User: How does a binder grip a site that combines an exposed strand edge, a hydrophobic helix face and charged side chains? The target is TusC from Buchnera aphidicola.

Target sequence: MKKSIAFFFSKGPYGNSITKEGLDILLSLSLTMKKISIFFIEDGIFQLLKSQKPEHVLLKNYVSAFKILPLYGVCDFFFCLKSAYERGFYNDKDFIVKGIFLKQKKINKKIRKFDIIFKW

Starting minibinder: SREERQRAVIRKALRILERRGALKAKGSRARAERVLLRLLEKLDNPDEPVVIYVSELVEITGGEGHSAAIREVMLALVEYSN

This is the structural model for those sequences.
């Protein structure tokens, strides 16, 4: 498929705000598609935290799966600058993946270039 | 006609799903059809990005335990497009 897909993660990794389905779908699609971009907005920023002391090994393994995506050529990670700053994150050193911080205006512009947008 | 094109896509996607072994469980064909219909209805607007809430897809498959149907349908559509 030559279509481009964006995934938006807006919920944190804890409690009922984690949805395994989105990550499972993303990992499955990454095996056959290279035009996938991943955006973290709002509380989705918390899914990226590197130094979480996991009270739950399962949660840590789940979130770490984002690190597998670059091996499949899916490495376009974008972070909402406003959401990150509001939550105290100013660079990607604390995050499990590298990516680009974008202002909302730039995010809105990039959205228009995708064929399909999956939101959680 | 648009309806005929949608039916053709659905039939071919279901053949792909059957070949992949994804339709063996009871009710899996019906779930796959529901997901396919919803996705194709949204994809009929070629001038705009299609926005899909995954919670909507989980709902039409009968809940969290059936998310595999969503995954398999997406993979079948990718294969169909290639």
């Amino acid at each position: 498929m030559k279509k481009s897909i964006a995934f938006f993660f807006s919920k944190g990794p804890y409690g009922n705000s984690i949805t395994k389905e989105g990550l499972d779908i993303l990992l499955s699609l990454s095996l056959t598609m290279k035009k996938i971009s991943i955006f973290f907005i709002e509380d989705g920023i918390f899914q990226l935290l590197k130094s979480q002391k996991p009270e739950h090994v399962l949660l840590k393994n789940y979130v770490s799966a984002f690190k597998i995506l670059p091996l499949y050529g899916v490495c376009d990670f974008f972070f909402c600058l406003k959401s990150a700053y509001e939550r105290g994150f100013y660079n990607d050193k604390d995050f499990i993946v590298k990516g680009i911080f974008l202002k909302q205006k730039k995010i809105n512009k990039k959205i228009r270039k995708f064929d399909i947008i999956f939101k959680w | 006609s648009r309806e005929e094109r949608q039916r053709a896509v659905i039939r071919k996607a279901l053949r792909i799903l059957e070949r992949r072994g994804a339709l063996k469980a009871k009710g899996s064909r019906a779930r796959a059809e529901r997901v396919l219909l919803r996705l194709l209805e949204k994809l009929d607007n070629p001038d705009e990005p299609v926005v899909i809430y995954v919670s909507e897809l989980v709902e039409i498959t009968g809940g969290e335990g059936h998310s595999a149907a969503i995954r398999e349908v997406m993979l079948a559509l990718v294969e169909y497009s290639n």

Reply: It has to satisfy backbone hydrogen bonds and cover nonpolar surface without stranding charges away from water. All structures and outcomes here are computed, not measured.

User: Does L77F increase binding, decrease it or leave it unchanged?

Reply: Predicted binding is about unchanged, so the starting design stays. Neither leucine nor phenylalanine at this spot in binder helix 4 keeps steady contact with the target.

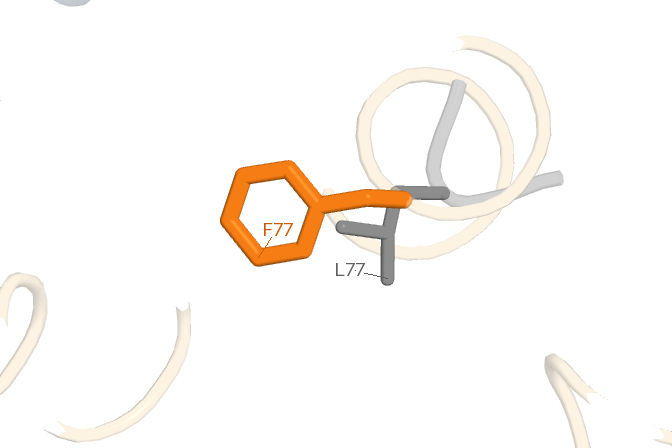
L77F, with the old binder laid onto the new pose and no target residue near enough to draw; close-ups show old side chains gray, new ones orange and target residues blue. Only one of the repeated predictions is pictured each time, with dashes for its possible hydrogen bonds; the text follows the consensus of the predictions, so the two can differ.

User: True or false: I52W changes binding very little.

Reply: False; predicted binding deteriorates. In binder strand 1, I52 makes backbone hydrogen bonds to target I117 and K119 and rests against I116 and F118. Tryptophan yields no reliable pose, perhaps because its bulk disrupts the strand pairing.

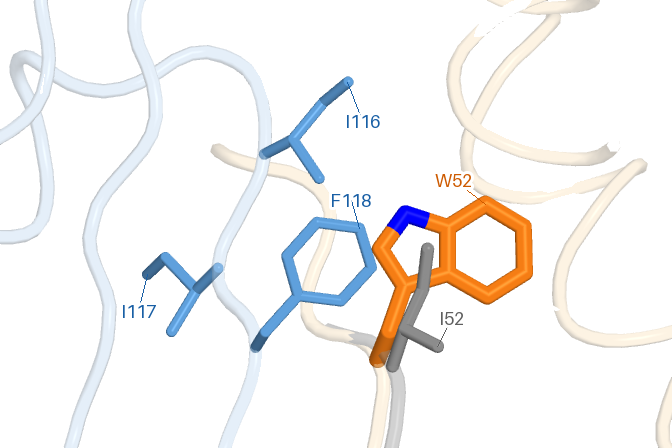
I52W beside target I116, I117 and F118.

User: Should I expect I52M+I70M to boost binding?

Reply: No, expect a decline. Flexible methionines replace the strand isoleucine and a helix 4 isoleucine that touches target I25. The binder cannot be placed with confidence, and either change could be responsible.

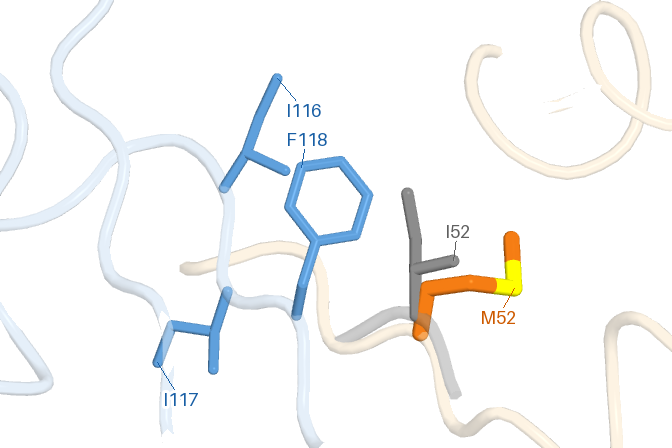
I52M beside target I116, I117 and F118.

User: Following V50F+I52L, how does the binder compare with the start?

Reply: It is predicted to bind worse, with an uncertain pose. Binder V50 normally pairs its backbone with target D115 and I117. Both changes remove beta-branched residues, which generally favor strands, so the paired edge may suffer.

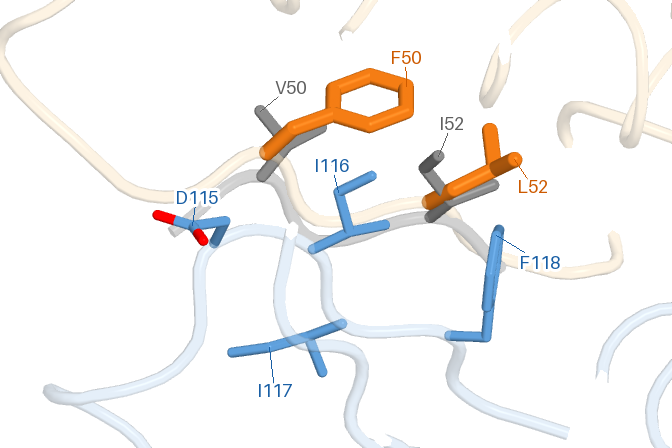
V50F+I52L beside target D115, I116, I117 and F118.

User: How would you classify the effect of V50A on binding?

Reply: Increased, in the prediction, making this the best design so far. Alanine keeps both backbone pairings. Binder L57, H66 and L75 gain contacts with target F118, E21 and T32 respectively, while binder P49 leaves target R112. A smaller side chain may let the helices settle closer.

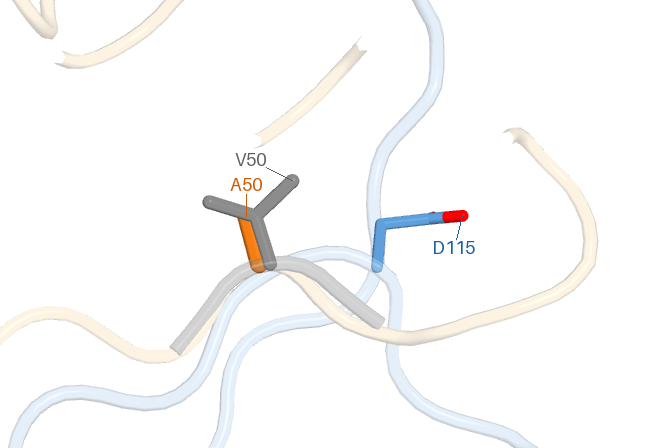
V50A beside target D115.

User: True or false: adding I52V to that design makes little difference.

Reply: True, as modelled, so only V50A carries forward. Valine preserves the backbone bonds to target I117 and K119 and the contact with F118. A smaller beta-branched hydrophobe apparently suffices.

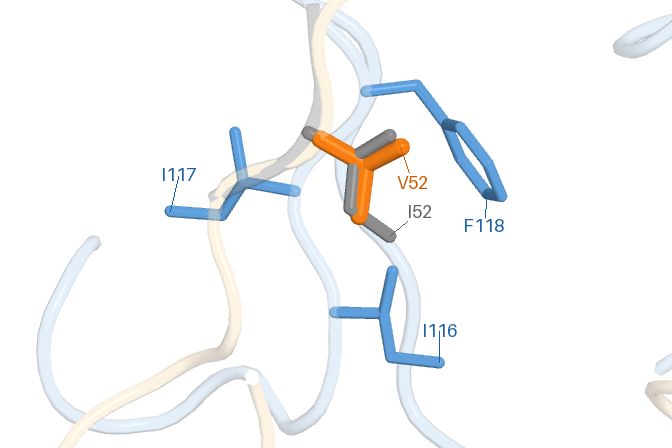
I52V beside target I116, I117 and F118.

User: Is H66Q+S81A likely to strengthen binding?

Reply: No, a decline is predicted. In binder helix 4, H66 hydrogen-bonds to target E21, and S81 to the backbone of target M1. Their replacements only graze those partners, and this step cannot separate the two losses.

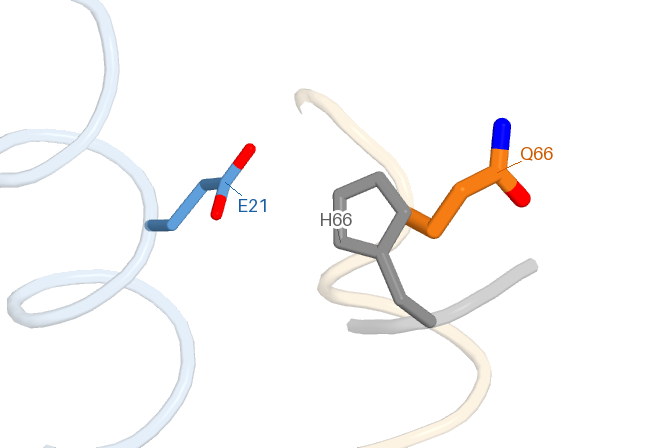
H66Q beside target E21.

User: After V51F+L77R, how does binding compare with the best design so far?

Reply: It is predicted to be far worse. Binder V51 lies against target K119, while binder L77 just brushes target M1. An aromatic ring on the strand or a charge near methionine might be unwelcome, but with no dependable pose the cause stays open.

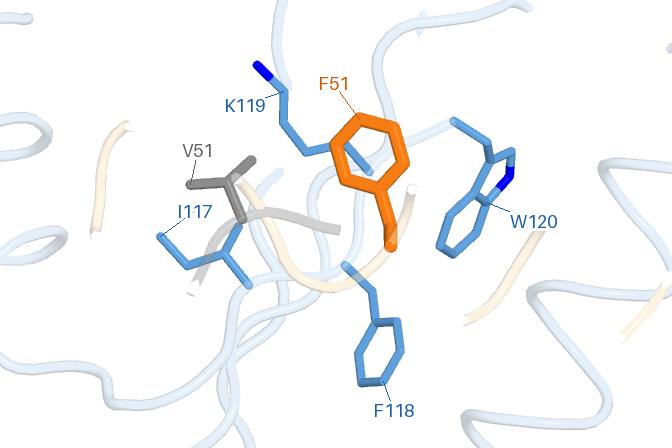
V51F laid onto the earlier design's pose, beside target I117, F118, K119 and W120.

User: Classify binding after P49L+L77F: increased, decreased or unchanged?

Reply: Decreased, by prediction. In the binder loop, leucine keeps proline's contact with target I117 and adds I111 and R112, while binder F77 only skims target I116. However, the pose shifts, and binder A50 loses its backbone bond to target D115. L77F alone is neutral in the starting design, so P49L is the likelier cause, perhaps because proline positions the strand.

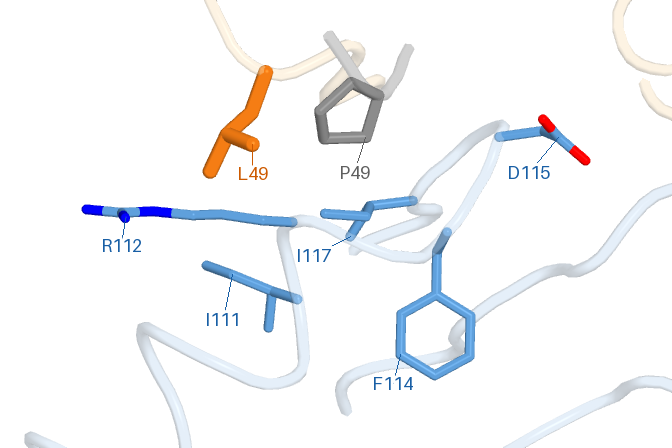
P49L beside target I111, R112, F114, D115 and I117.

User: True or false: M74R hardly affects binding.

Reply: False; predicted binding deteriorates sharply, and no reliable pose emerges. M74 reaches from binder helix 4 to target L29 and I116. Arginine would probably bury a charge among these nonpolar side chains.

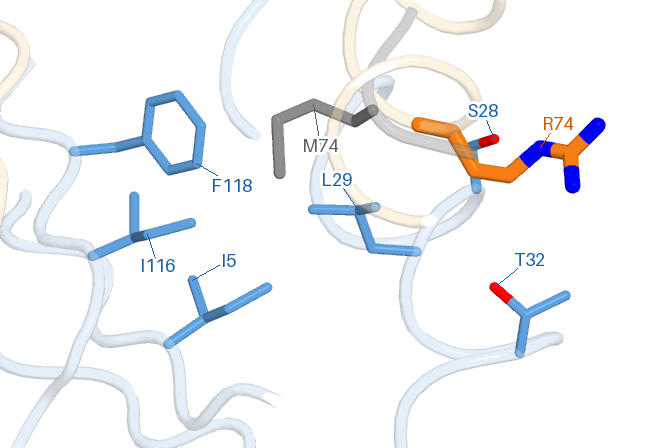
M74R beside target I5, S28, L29, T32, I116 and F118.

User: Should I expect a boost from I52N?

Reply: No, expect a steep decline, with the binder's placement uncertain. Asparagine is polar and a poor strand former, so it likely serves neither the packing against target F118 nor the backbone pairing.

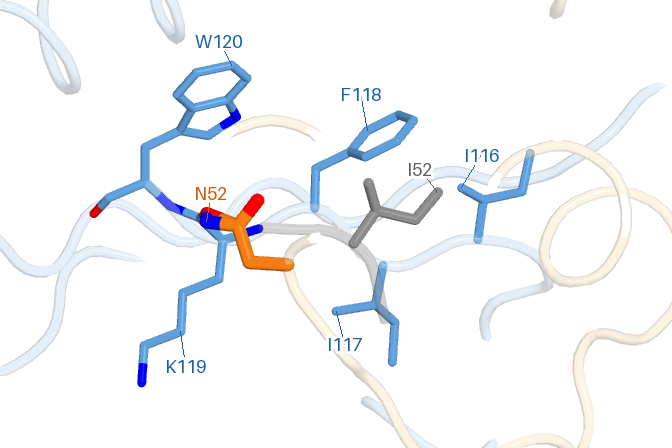
I52N beside target I116 through W120.

User: Following Y53S+V54R, how does the binder compare?

Reply: It is predicted to bind far better, and becomes the best design so far. In binder helix 3, R54 keeps valine's contacts with target I18 and W120 and its backbone bond to K119, and adds a salt bridge to E21. On the binder strand, S53 gives up most of tyrosine's contact with target K119. The salt bridge is a plausible reason for the gain, but neither change is tested alone. Both carry forward with V50A.

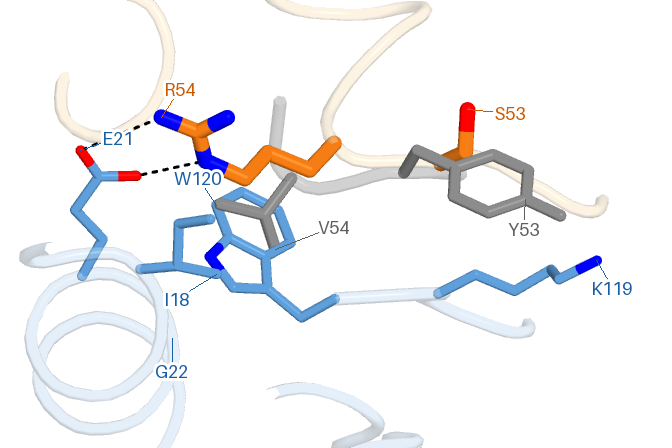
Y53S+V54R beside target I18, E21, G22, K119 and W120.

User: Does H66D+L75E raise binding, lower it or leave it alone?

Reply: It greatly lowers predicted binding. Binder D66 loses histidine's hydrogen bond to target E21, and binder E75 trades leucine's packing against target L29 for a glancing contact with S28. Charge repulsion and lost hydrophobic contact could both contribute.

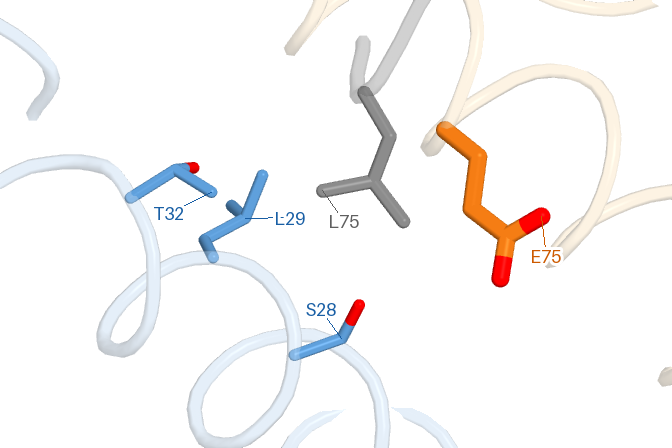
L75E beside target S28, L29 and T32.

User: True or false: R54W+V78S leaves binding much the same.

Reply: False; computed binding weakens. Binder W54 still touches target I18 and W120, but a hydrogen bond replaces the salt bridge to E21. In helix 4, binder S78 keeps contact with target M33 and swaps packing against M1 for a backbone bond. Losing either the charge or the nonpolar surface may matter.

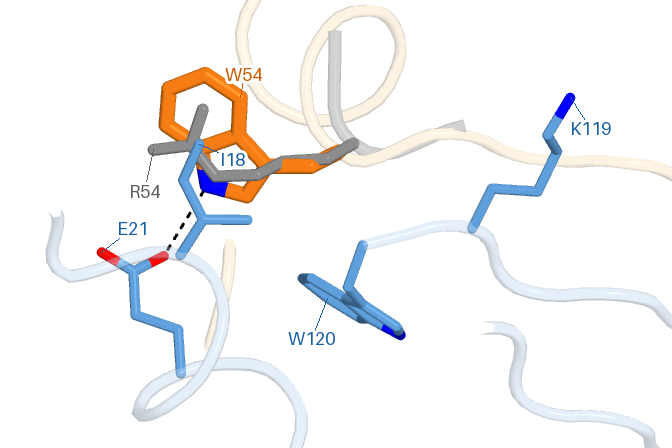
R54W beside target I18, E21, K119 and W120.

User: Would M74V boost binding?

Reply: No, expect a large decline. In the best design so far, binder M74 spans target L29, M33, I116 and F118, whereas valine reaches only L29. Binder V78 and S81 also lose their hold on target M1. Together with M74R, this suggests the position needs both length and nonpolar character.

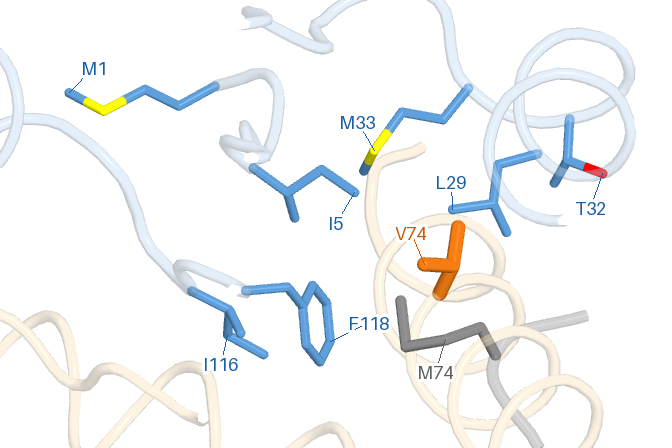
M74V beside target residues including L29, M33, I116 and F118.

User: With H66K, how does the binder compare with the best design so far?

Reply: It is predicted to bind far worse. Despite its positive charge, lysine scarcely meets target E21, and histidine's hydrogen bond disappears. Binder L43 and V78 also lose target I116 and M1 respectively. Histidine's geometry seems to count for more than opposite charge.

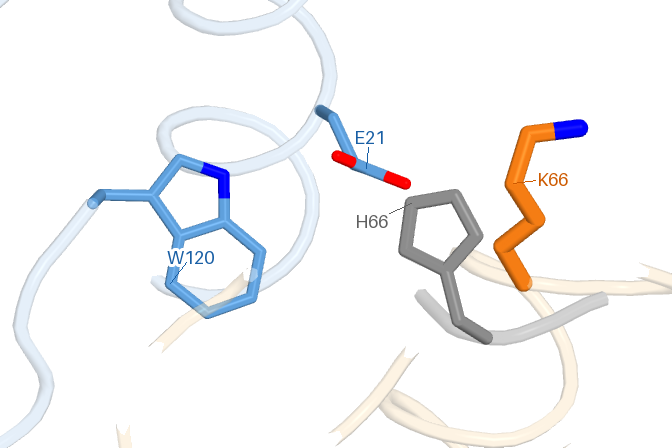
H66K beside target E21 and W120.

User: How would you classify the effect of I52K+H66R?

Reply: Predicted binding is greatly decreased, with no trustworthy pose. Lysine puts a charge where isoleucine meets target F118, and arginine replaces the histidine bonded to target E21. Earlier steps make both suspect.

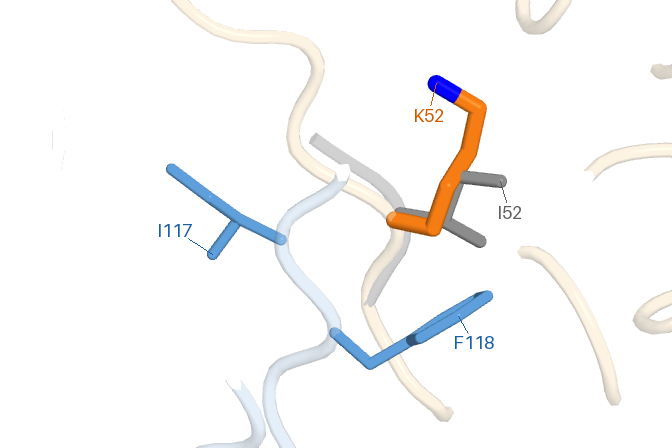
I52K beside target I117 and F118.

User: True or false: L43Y+N82I changes binding very little.

Reply: False; modelled binding declines. In binder helix 2, tyrosine keeps leucine's contact with target I116. At the binder's tail, isoleucine reaches target M33, where asparagine only grazes M1. These contacts don't explain the decline, though elsewhere binder H66 loses its bond to target E21 and binder I70 leaves target F118.

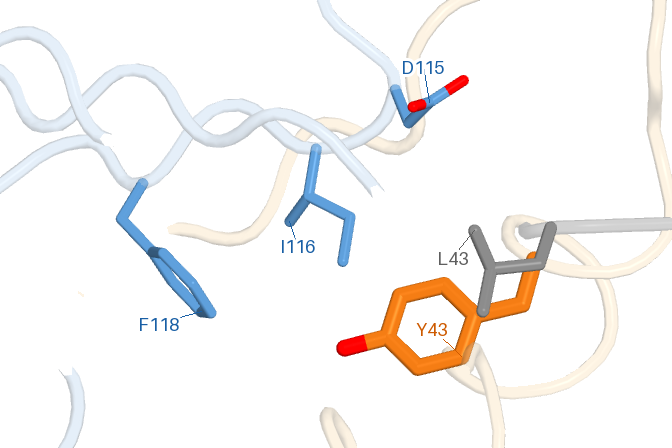
L43Y beside target D115, I116 and F118.

User: Should I expect V51S+L77K to improve binding?

Reply: No, expect a large drop. Binder S51 hydrogen-bonds to target K119 but gives up valine's packing against I117 and K119. Binder K77 loses the contact leucine now makes with target M1, and the hydrogen bonds from binder H66 and S81 also go. The new polar bond apparently cannot repay these losses.

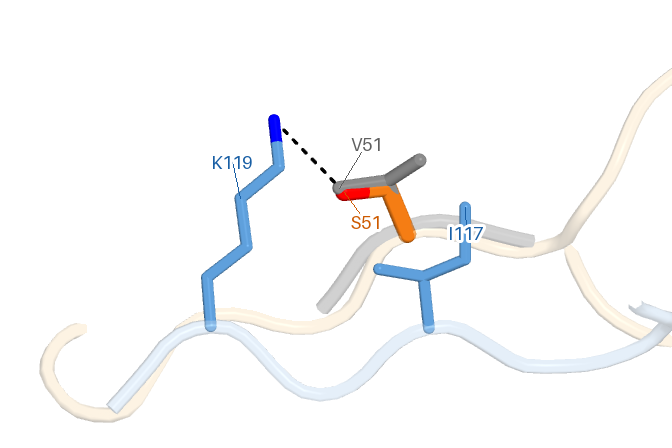
V51S beside target I117 and K119.

User: Which design comes out best, and what does this target want?

Reply: The best carries V50A+Y53S+V54R. It is predicted to bind far better than the start, with a confidently modelled interface.

Its sequence: SREERQRAVIRKALRILERRGALKAKGSRARAERVLLRLLEKLDNPDEPAVISRSELVEITGGEGHSAAIREVMLALVEYSN

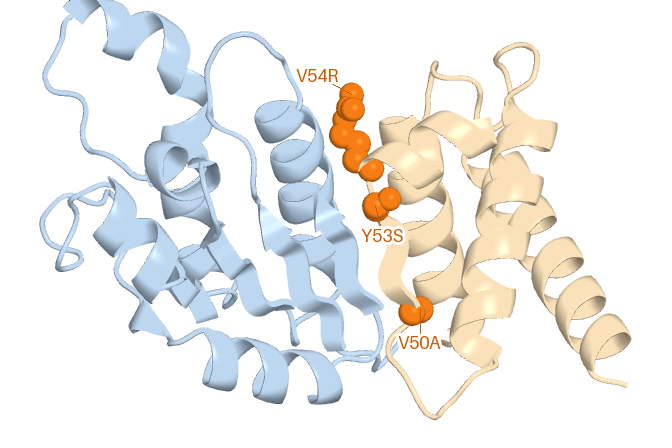
The final complex, with the target pale blue, the binder pale orange and side chains that differ from the start as orange spheres.

The predictions favor a binder strand whose backbone pairs with target D115, I117 and K119. Along the binder, they favor proline leading in at 49, a small alanine at 50, valine at 51, and isoleucine or valine at 52 against target F118.

Around target E21, they favor binder H66 for its hydrogen bond and binder R54, introduced together with S53, for a salt bridge combined with packing against target I18 and W120. Binder M74 supplies a long nonpolar side chain that bridges the target's helix and strand, flanked by binder I70, L75 and V78.

They argue against bulky or polar residues at binder position 52, a short or charged one at 74, and lysine at 66. Polar replacements at 51, 75, 77 and 78 also look unfavorable, although that evidence comes only from paired changes.